# Reading a minibinder interface on the TipAS antibiotic-recognition domain

The surface this minibinder covers on the TipAS antibiotic-recognition domain-containing protein is mostly helical, with some loop residues between the helices. It mixes alanines and larger hydrophobic side chains with polar and charged groups.

Target sequence: MTPHMSISTMDLDHADRCRRALAEEQAASLAATDGWAHVDKDQVHRDWHDLYGEIAAAITAGATPEDAAVQELVGRHYAIASRFYAPSRVAYIGMALLYAEDDGMRTWHNSYHPRMVEFLGAAMLRYAGSAL

Starting binder, 76 residues: SEIDRVLRRLARLYRRARREGRLGTEETEREAAAIVREAIRAMGPDDIPSALLLRQVAYAAFGMTPDQWRRYARER

Predicted starting complex, target first:
């Protein structure tokens, strides 16, 4: 069976592995780079702002997470995240879980579009499975 | 920048706690939360992306749950 993957239907043990991978990779990277000193955080925030505007426009236009144009936008999301460290497949999925499970993250993402966290999460899961 | 200084403090706290076998202790978690709370207060309410990044670090690197963060953030 190849159902449409979503955060809400994920196997619980797999979700736990993804959360732990995010935590471990993030902590290791933070420690190794003395706080991500190599990253221009202002530029990252501007680039995420522009990207989320484009994803919001795609959602409004009726796009699906699987659309090639959407997957290209997710590739940009992954590239921006990779300025800190290149997340593994499972850590990237952990990031999608974080956006959905943290109230602040969910509220901020959904300020771009009410369905952003759900849409982006599904798109990130697709990207992780196909490109990572 | 202020976010860079704060992240460096958190990275150094993490390394010290790891070296001393204190990762996952309440003492280390409270110290990380105090650093993050002070930083968020200093940056003001408009720098939401920085506040979220710092909270993500507290959750992931220091093993805090959202409930623990909420409790520690209220402490002096």
């Amino acid at each position: 069976m190849t159902p449409h993957m979503s955060i809400s239907t994920m196997d619980l043990d797999h979700a736990d592995r993804c959360r732990r991978a995010l935590a471990e990779e993030q902590a290791a990277s933070l420690a190794a780079t003395d706080g991500w000193a190599h990253v221009d955080k202002d530029q990252v925030h501007r680039d995420w702002h522009d990207l989320y505007g484009e994803i919001a426009a795609a959602i409004t236009a009726g796009a699906t997470p699987e659309d090639a144009a959407v997957q290209e936008l997710v590739g940009r999301h992954y590239a921006i995240a990779s300025r800190f460290y290149a997340p593994s497949r499972v850590a990237y999925i952990g990031m999608a879980l974080l956006y959905a499970e943290d109230d602040g993250m969910r509220t901020w993402h959904n300020s771009y579009h009410p369905r952003m966290v759900e849409f982006l999460g599904a798109a990130m899961l697709r990207y992780a499975g196909s490109a990572l | 920048s202020e976010i860079d200084r704060v992240l460096r403090r958190l990275a150094r706290l993490y390394r010290r706690a790891r070296r001393e076998g204190r990762l996952g202790t309440e003492e280390t978690e409270r110290e990380a939360a105090a650093i993050v709370r002070e930083a968020i207060r200093a940056m003001g309410p408009d720098d939401i992306p920085s506040a979220l990044l710092l909270r993500q670090v507290a959750y992931a690197a220091f093993g805090m749950t959202p409930d623990q963060w909420r409790r520690y953030a209220r402490e002096r």

Binder helix 1 runs along the target from Ala27 to Lys41, crossing the loop that carries Asp34 and Trp36. Binder helix 3 reaches the target's Ala23, Gln26, Trp36 and His45, plus the stretch from Leu98 to Trp108.

All structures and outcomes here are computed, and none has been checked by experiment. Each mutant is made from, and compared with, the best design so far, which I call the template.

## Val57→Phe

Val57→Phe is flagged as lower in predicted affinity. Valine on binder helix 3 rests against target Trp36, and phenylalanine keeps that contact while reaching target Leu30. Elsewhere, binder Pro49 leaves target Trp108, and binder Gln56 loses its hydrogen bond to target Gln26. The ring may be too bulky to fit without disturbing the helix.

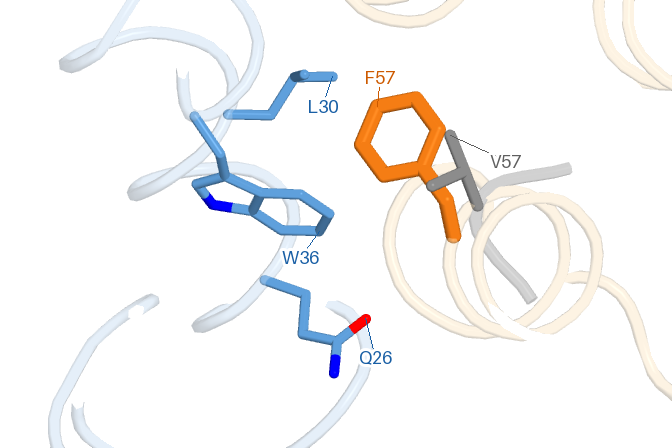
Val57→Phe, with the old side chain in gray, the new one in orange, and target Gln26, Leu30 and Trp36 in blue. In every panel, a dashed line is a polar contact in that particular model; the description keeps to bonds found in a majority of the models.

## Gln56→Tyr

Gln56→Tyr is predicted to be binding-neutral. This helix 3 glutamine lies against target Gln26, Leu98 and Met105, hydrogen-bonding to the first. Tyrosine gives up the bond, keeps the packing and adds target Leu22. The extra surface brings no clear benefit, so the template stays.

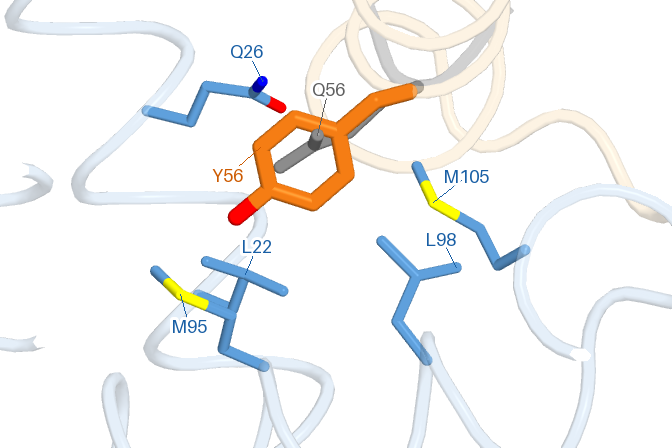
Gln56→Tyr beside target Leu22, Gln26, Met95, Leu98 and Met105.

## Ala61→Ser

Predicted binding to the target under Ala61→Ser is preserved. Both residues sit against target Ala27 from helix 3, and serine adds a hydrogen bond to target Gln26. A polar group must shed water to make such a bond, which may be why the exchange comes out even.

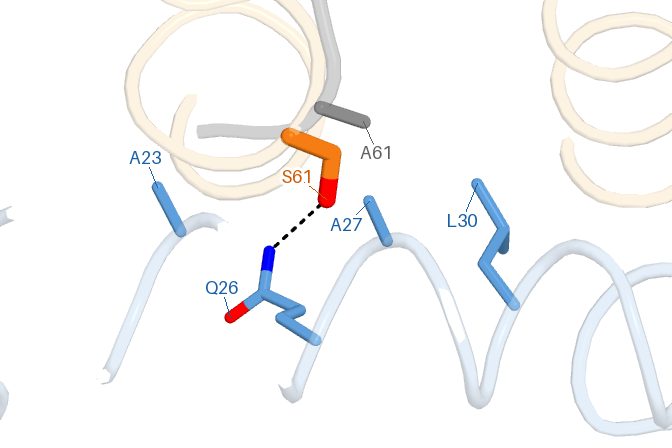
Ala61→Ser with target Ala23, Gln26, Ala27 and Leu30.

## Gln56→Ser

For Gln56→Ser, predicted affinity reads flat. The short serine only grazes target Gln26, Leu98 and Met105, and glutamine's hydrogen bond is gone. A new backbone hydrogen bond from binder Ala61 to target Gln26 may compensate, or the side chain at position 56 may simply contribute little.

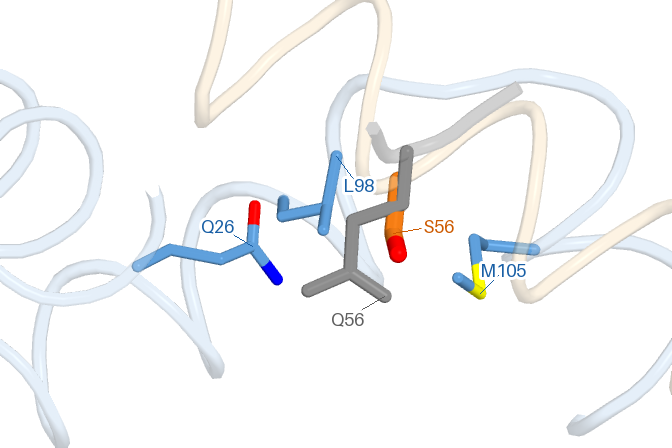
Gln56→Ser near target Gln26, Leu98 and Met105.

## Arg55→His

Arg55→His is a predicted loss for binding. Arginine on helix 3 forms a salt bridge with target Asp102, whereas the shorter, mostly neutral histidine makes a hydrogen bond. Binder Tyr59 also loses both its hydrogen bond and its packing with that aspartate, though it gains target Leu98. The cost could come from this wider rearrangement, so I would not pin it on the salt bridge alone.

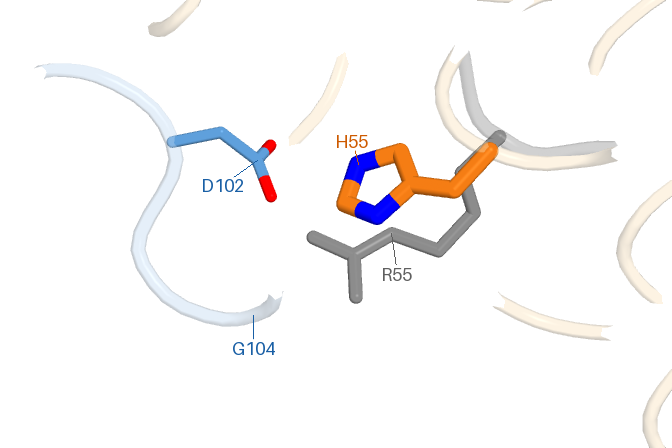
Arg55→His alongside target Asp102 and Gly104.

## Val57→Leu

Modelled binding to the target under Val57→Leu is impaired. Like phenylalanine, leucine keeps target Trp36 and adds Leu30, and again binder Pro49 comes away from target Trp108. The salt bridge from binder Arg12 to target Asp34 also goes. Both larger side chains fare worse, which suggests a space sized for valine.

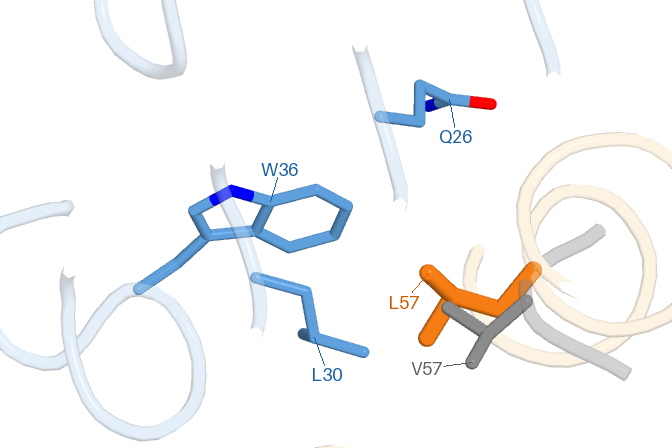
Val57→Leu among target Gln26, Leu30 and Trp36.

## Arg15→His

With Arg15→His, predicted affinity goes down. Arginine on helix 1 touches target Ala31, hydrogen-bonds to its backbone and forms a salt bridge with target Asp34. Histidine keeps the alanine contacts but drops the bridge, and binder Pro49 loses target Trp108. Either the local change or a subtle shift in how the binder sits could be responsible.

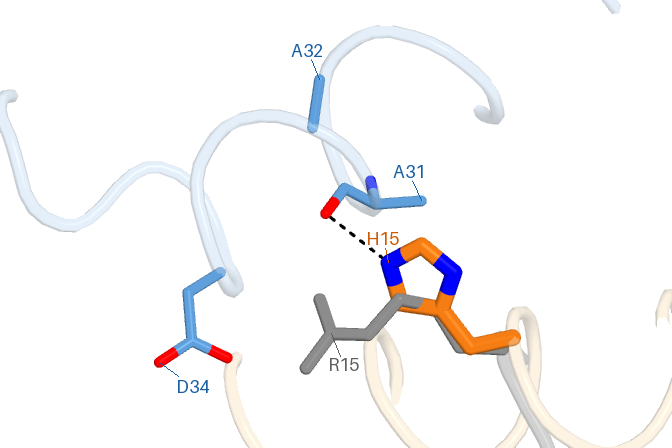
Arg15→His next to target Ala31, Ala32 and Asp34.

## Gln56→Phe

Gln56→Phe is computed to be binding-neutral. As with tyrosine, the ring covers target Leu22, Gln26, Leu98 and Met105 without glutamine's hydrogen bond. Small polar and large aromatic residues rank alike here, so position 56 looks tolerant despite lying in the interface.

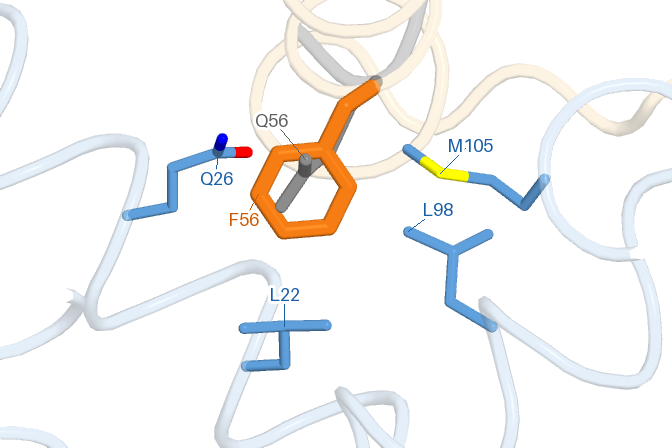
Gln56→Phe with target Leu22, Gln26, Leu98 and Met105.

## Leu53→Glu

Predicted binding to the target under Leu53→Glu is severely impaired. Leucine on helix 3 only brushes target Trp36, Lys41 and Phe84, and glutamate makes just a glancing contact with target His45. The whole binder shifts, however. On helix 1, Arg8 and Arg12 lose target Asp34, and Ala11 loses target Leu30, which binder Tyr14 now touches.

My inference is that a carboxylate is costly to bury in this largely hydrophobic neighborhood. A residue with little direct contact can still matter greatly to the pose.

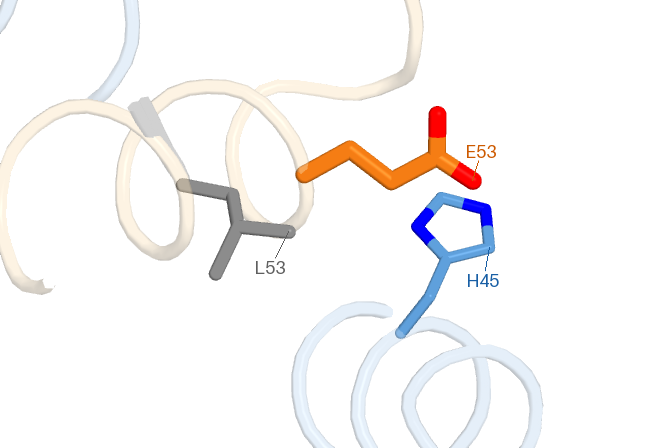
Leu53→Glu near target His45, with the old binder laid onto the new pose.

## Ile3→Leu

Ile3→Leu is flagged as higher in predicted affinity. Near the start of helix 1, isoleucine hardly reaches target Lys41, while leucine settles against it. Moving the branch point outward probably suits the hydrocarbon part of the lysine, whose charged tip pairs with binder Asp4. The hydrogen bond from binder Gln56 to target Gln26 is lost, but this mutant still becomes the template.

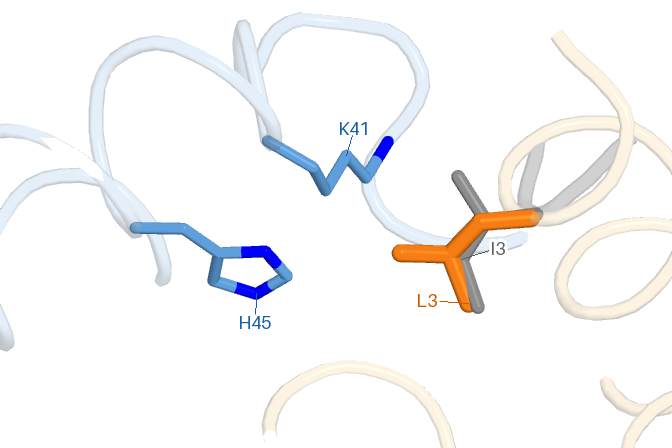
Ile3→Leu beside target Lys41 and His45.

## Pro49→His

Pro49→His is a loss for modelled binding against the Leu3 template. Proline on helix 3 lies against target His45 and Trp108, and so does histidine, so the contacts do not explain the drop. Proline's compact, rigid ring may suit this early part of the helix better.

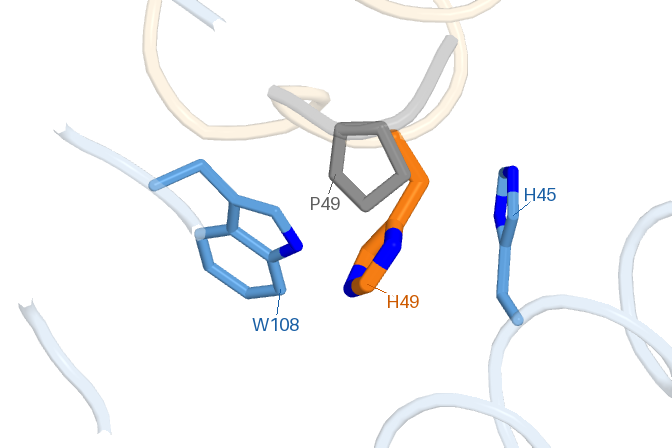
Pro49→His with target His45 and Trp108.

## Tyr14→Val

Binding to the target under Tyr14→Val is predicted to be impaired. Tyrosine on helix 1 spans target Ala27 and Ala31, but valine reaches only Ala27. Other contacts reshuffle: binder Arg12 loses target Asp34, binder Pro49 loses target Trp108, and binder Tyr59 moves its hydrogen bond from target Asp102 to Glu101. A broad ring is plausibly the better cover for a flat alanine patch.

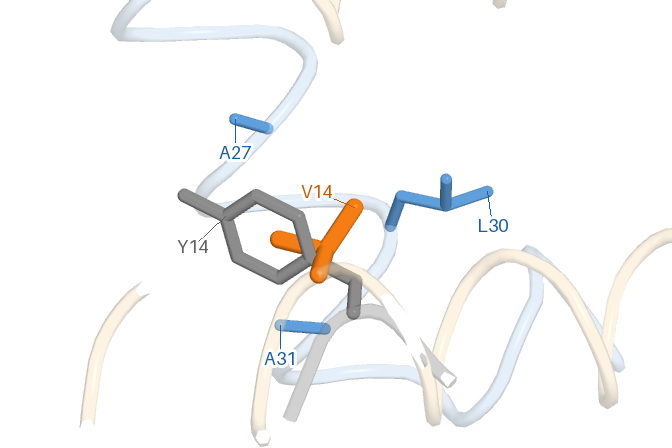
Tyr14→Val near target Ala27, Leu30 and Ala31.

## Ala60→Thr

For Ala60→Thr, predicted affinity goes up. In the template, this helix 3 alanine touches target Ala23 and Gln26. Threonine keeps both, adds target Leu22 and hydrogen-bonds to Gln26, while binder Gln56 regains its own bond to that residue. The modestly larger side chain seems to fill space that alanine leaves open. The mutation is carried forward, joining Leu3 in the template.

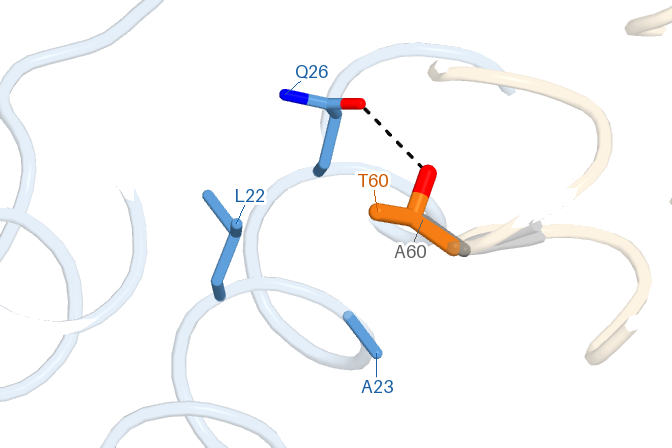
Ala60→Thr alongside target Leu22, Ala23 and Gln26.

## Arg15→Glu

Arg15→Glu is expected to be binding-neutral. Glutamate still touches target Ala31 but has neither the hydrogen bond to its backbone nor the salt bridge to target Asp34. Since even charge reversal is tolerated, the missing bridge is a weak explanation for the histidine result. The templates differ, and the contacts do not settle why the two mutants diverge.

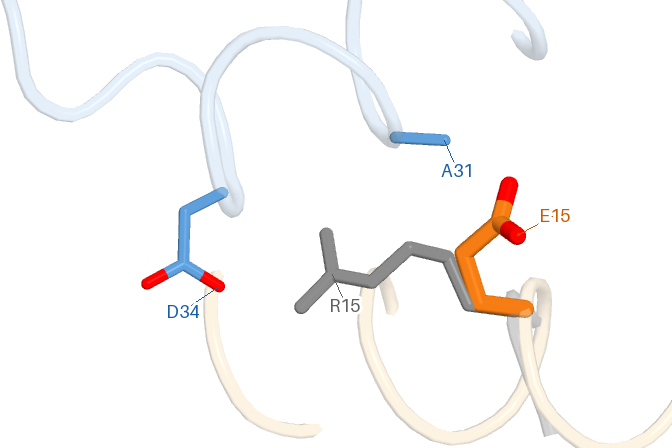
Arg15→Glu next to target Ala31 and Asp34.

## Arg55→Met

Computed binding to the target under Arg55→Met is preserved. Methionine gives up the salt bridge to target Asp102 and finds no lasting contact in its place, so the bridge appears dispensable in this template. Unlike histidine, methionine leaves binder Tyr59 undisturbed, and it generally favors helices. Either feature, or the newer template, might account for the difference.

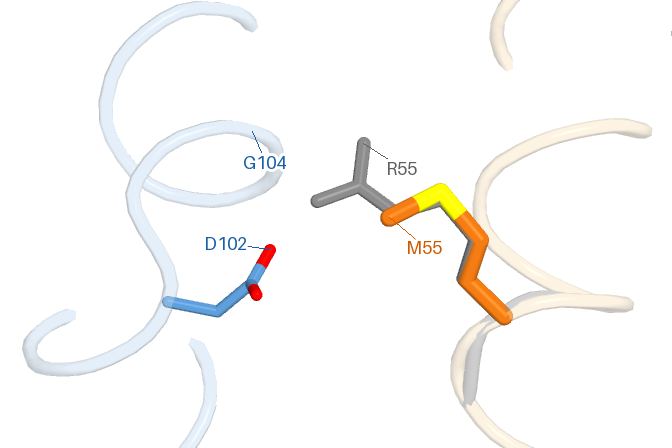
Arg55→Met with target Asp102 and Gly104.

## Thr60→Asn

With Thr60→Asn, predicted affinity stays flat. Asparagine reproduces threonine's packing against target Leu22, Ala23 and Gln26, along with the hydrogen bond to Gln26. A side chain of similar size apparently does the same job, and the template keeps threonine.

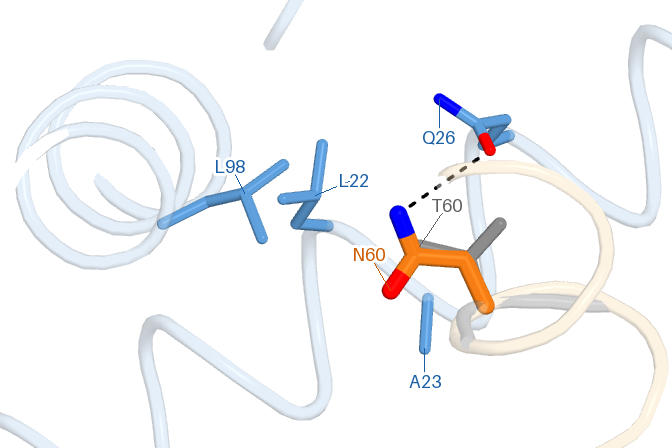
Thr60→Asn among target Leu22, Ala23, Gln26 and Leu98.

## Thr60→Val

Thr60→Val is binding-neutral in the prediction. Valine has threonine's shape with a methyl in place of the hydroxyl. It keeps target Leu22, Ala23 and Gln26 and adds Leu98, but loses the hydrogen bond. Binder Ala61 gains a backbone bond to target Gln26, which may compensate. Still, the similar results for threonine, asparagine and valine suggest that filling the space matters more than polarity.

Binder Pro49 also loses target Trp108, and binder Tyr59 loses target Leu98 and its hydrogen bond to target Asp102. With no net penalty here, be cautious about blaming any one of those contacts for earlier drops.

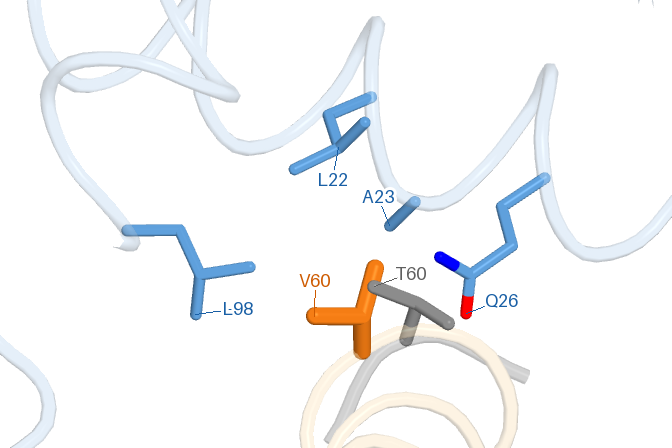
Thr60→Val beside target Leu22, Ala23, Gln26 and Leu98.

## Ile3→Leu with Ala60→Thr

The best design of the series carries Ile3→Leu and Ala60→Thr. It ranks far above the start in predicted binding, and its interface is modelled with confidence.

Final binder: SELDRVLRRLARLYRRARREGRLGTEETEREAAAIVREAIRAMGPDDIPSALLLRQVAYTAFGMTPDQWRRYARER

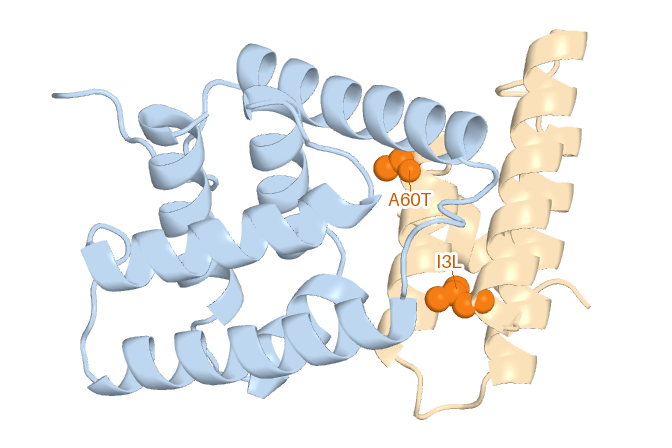
The whole final complex, with the target in pale blue, the binder in pale orange, and binder Leu3 and Thr60 as orange spheres.

## What this target wants from a binder

The predictions favor side chains that fit closely along both contacting helices. On helix 1, that means leucine at position 3 against target Lys41, and a broad residue such as Tyr14 over target Ala27 and Ala31. On helix 3, they favor Pro49 by target His45 and Trp108, hydrophobic Leu53, and compact Val57 on target Trp36. Position 60 does best with something a little larger than alanine against target Leu22, Ala23 and Gln26, with threonine, asparagine and valine ranking alike.

Individual polar contacts appear to matter less. Binder position 56 accepts very different side chains, and serine at 61 offers no clear advantage. The salt bridges from binder Arg15 and Arg55 can each be given up in the final template, although histidine fares worse at both positions in the starting one.

Above all, the predictions argue against glutamate at binder position 53. They also disfavor extra bulk at 57, histidine at 49, and trimming the ring at 14 to valine.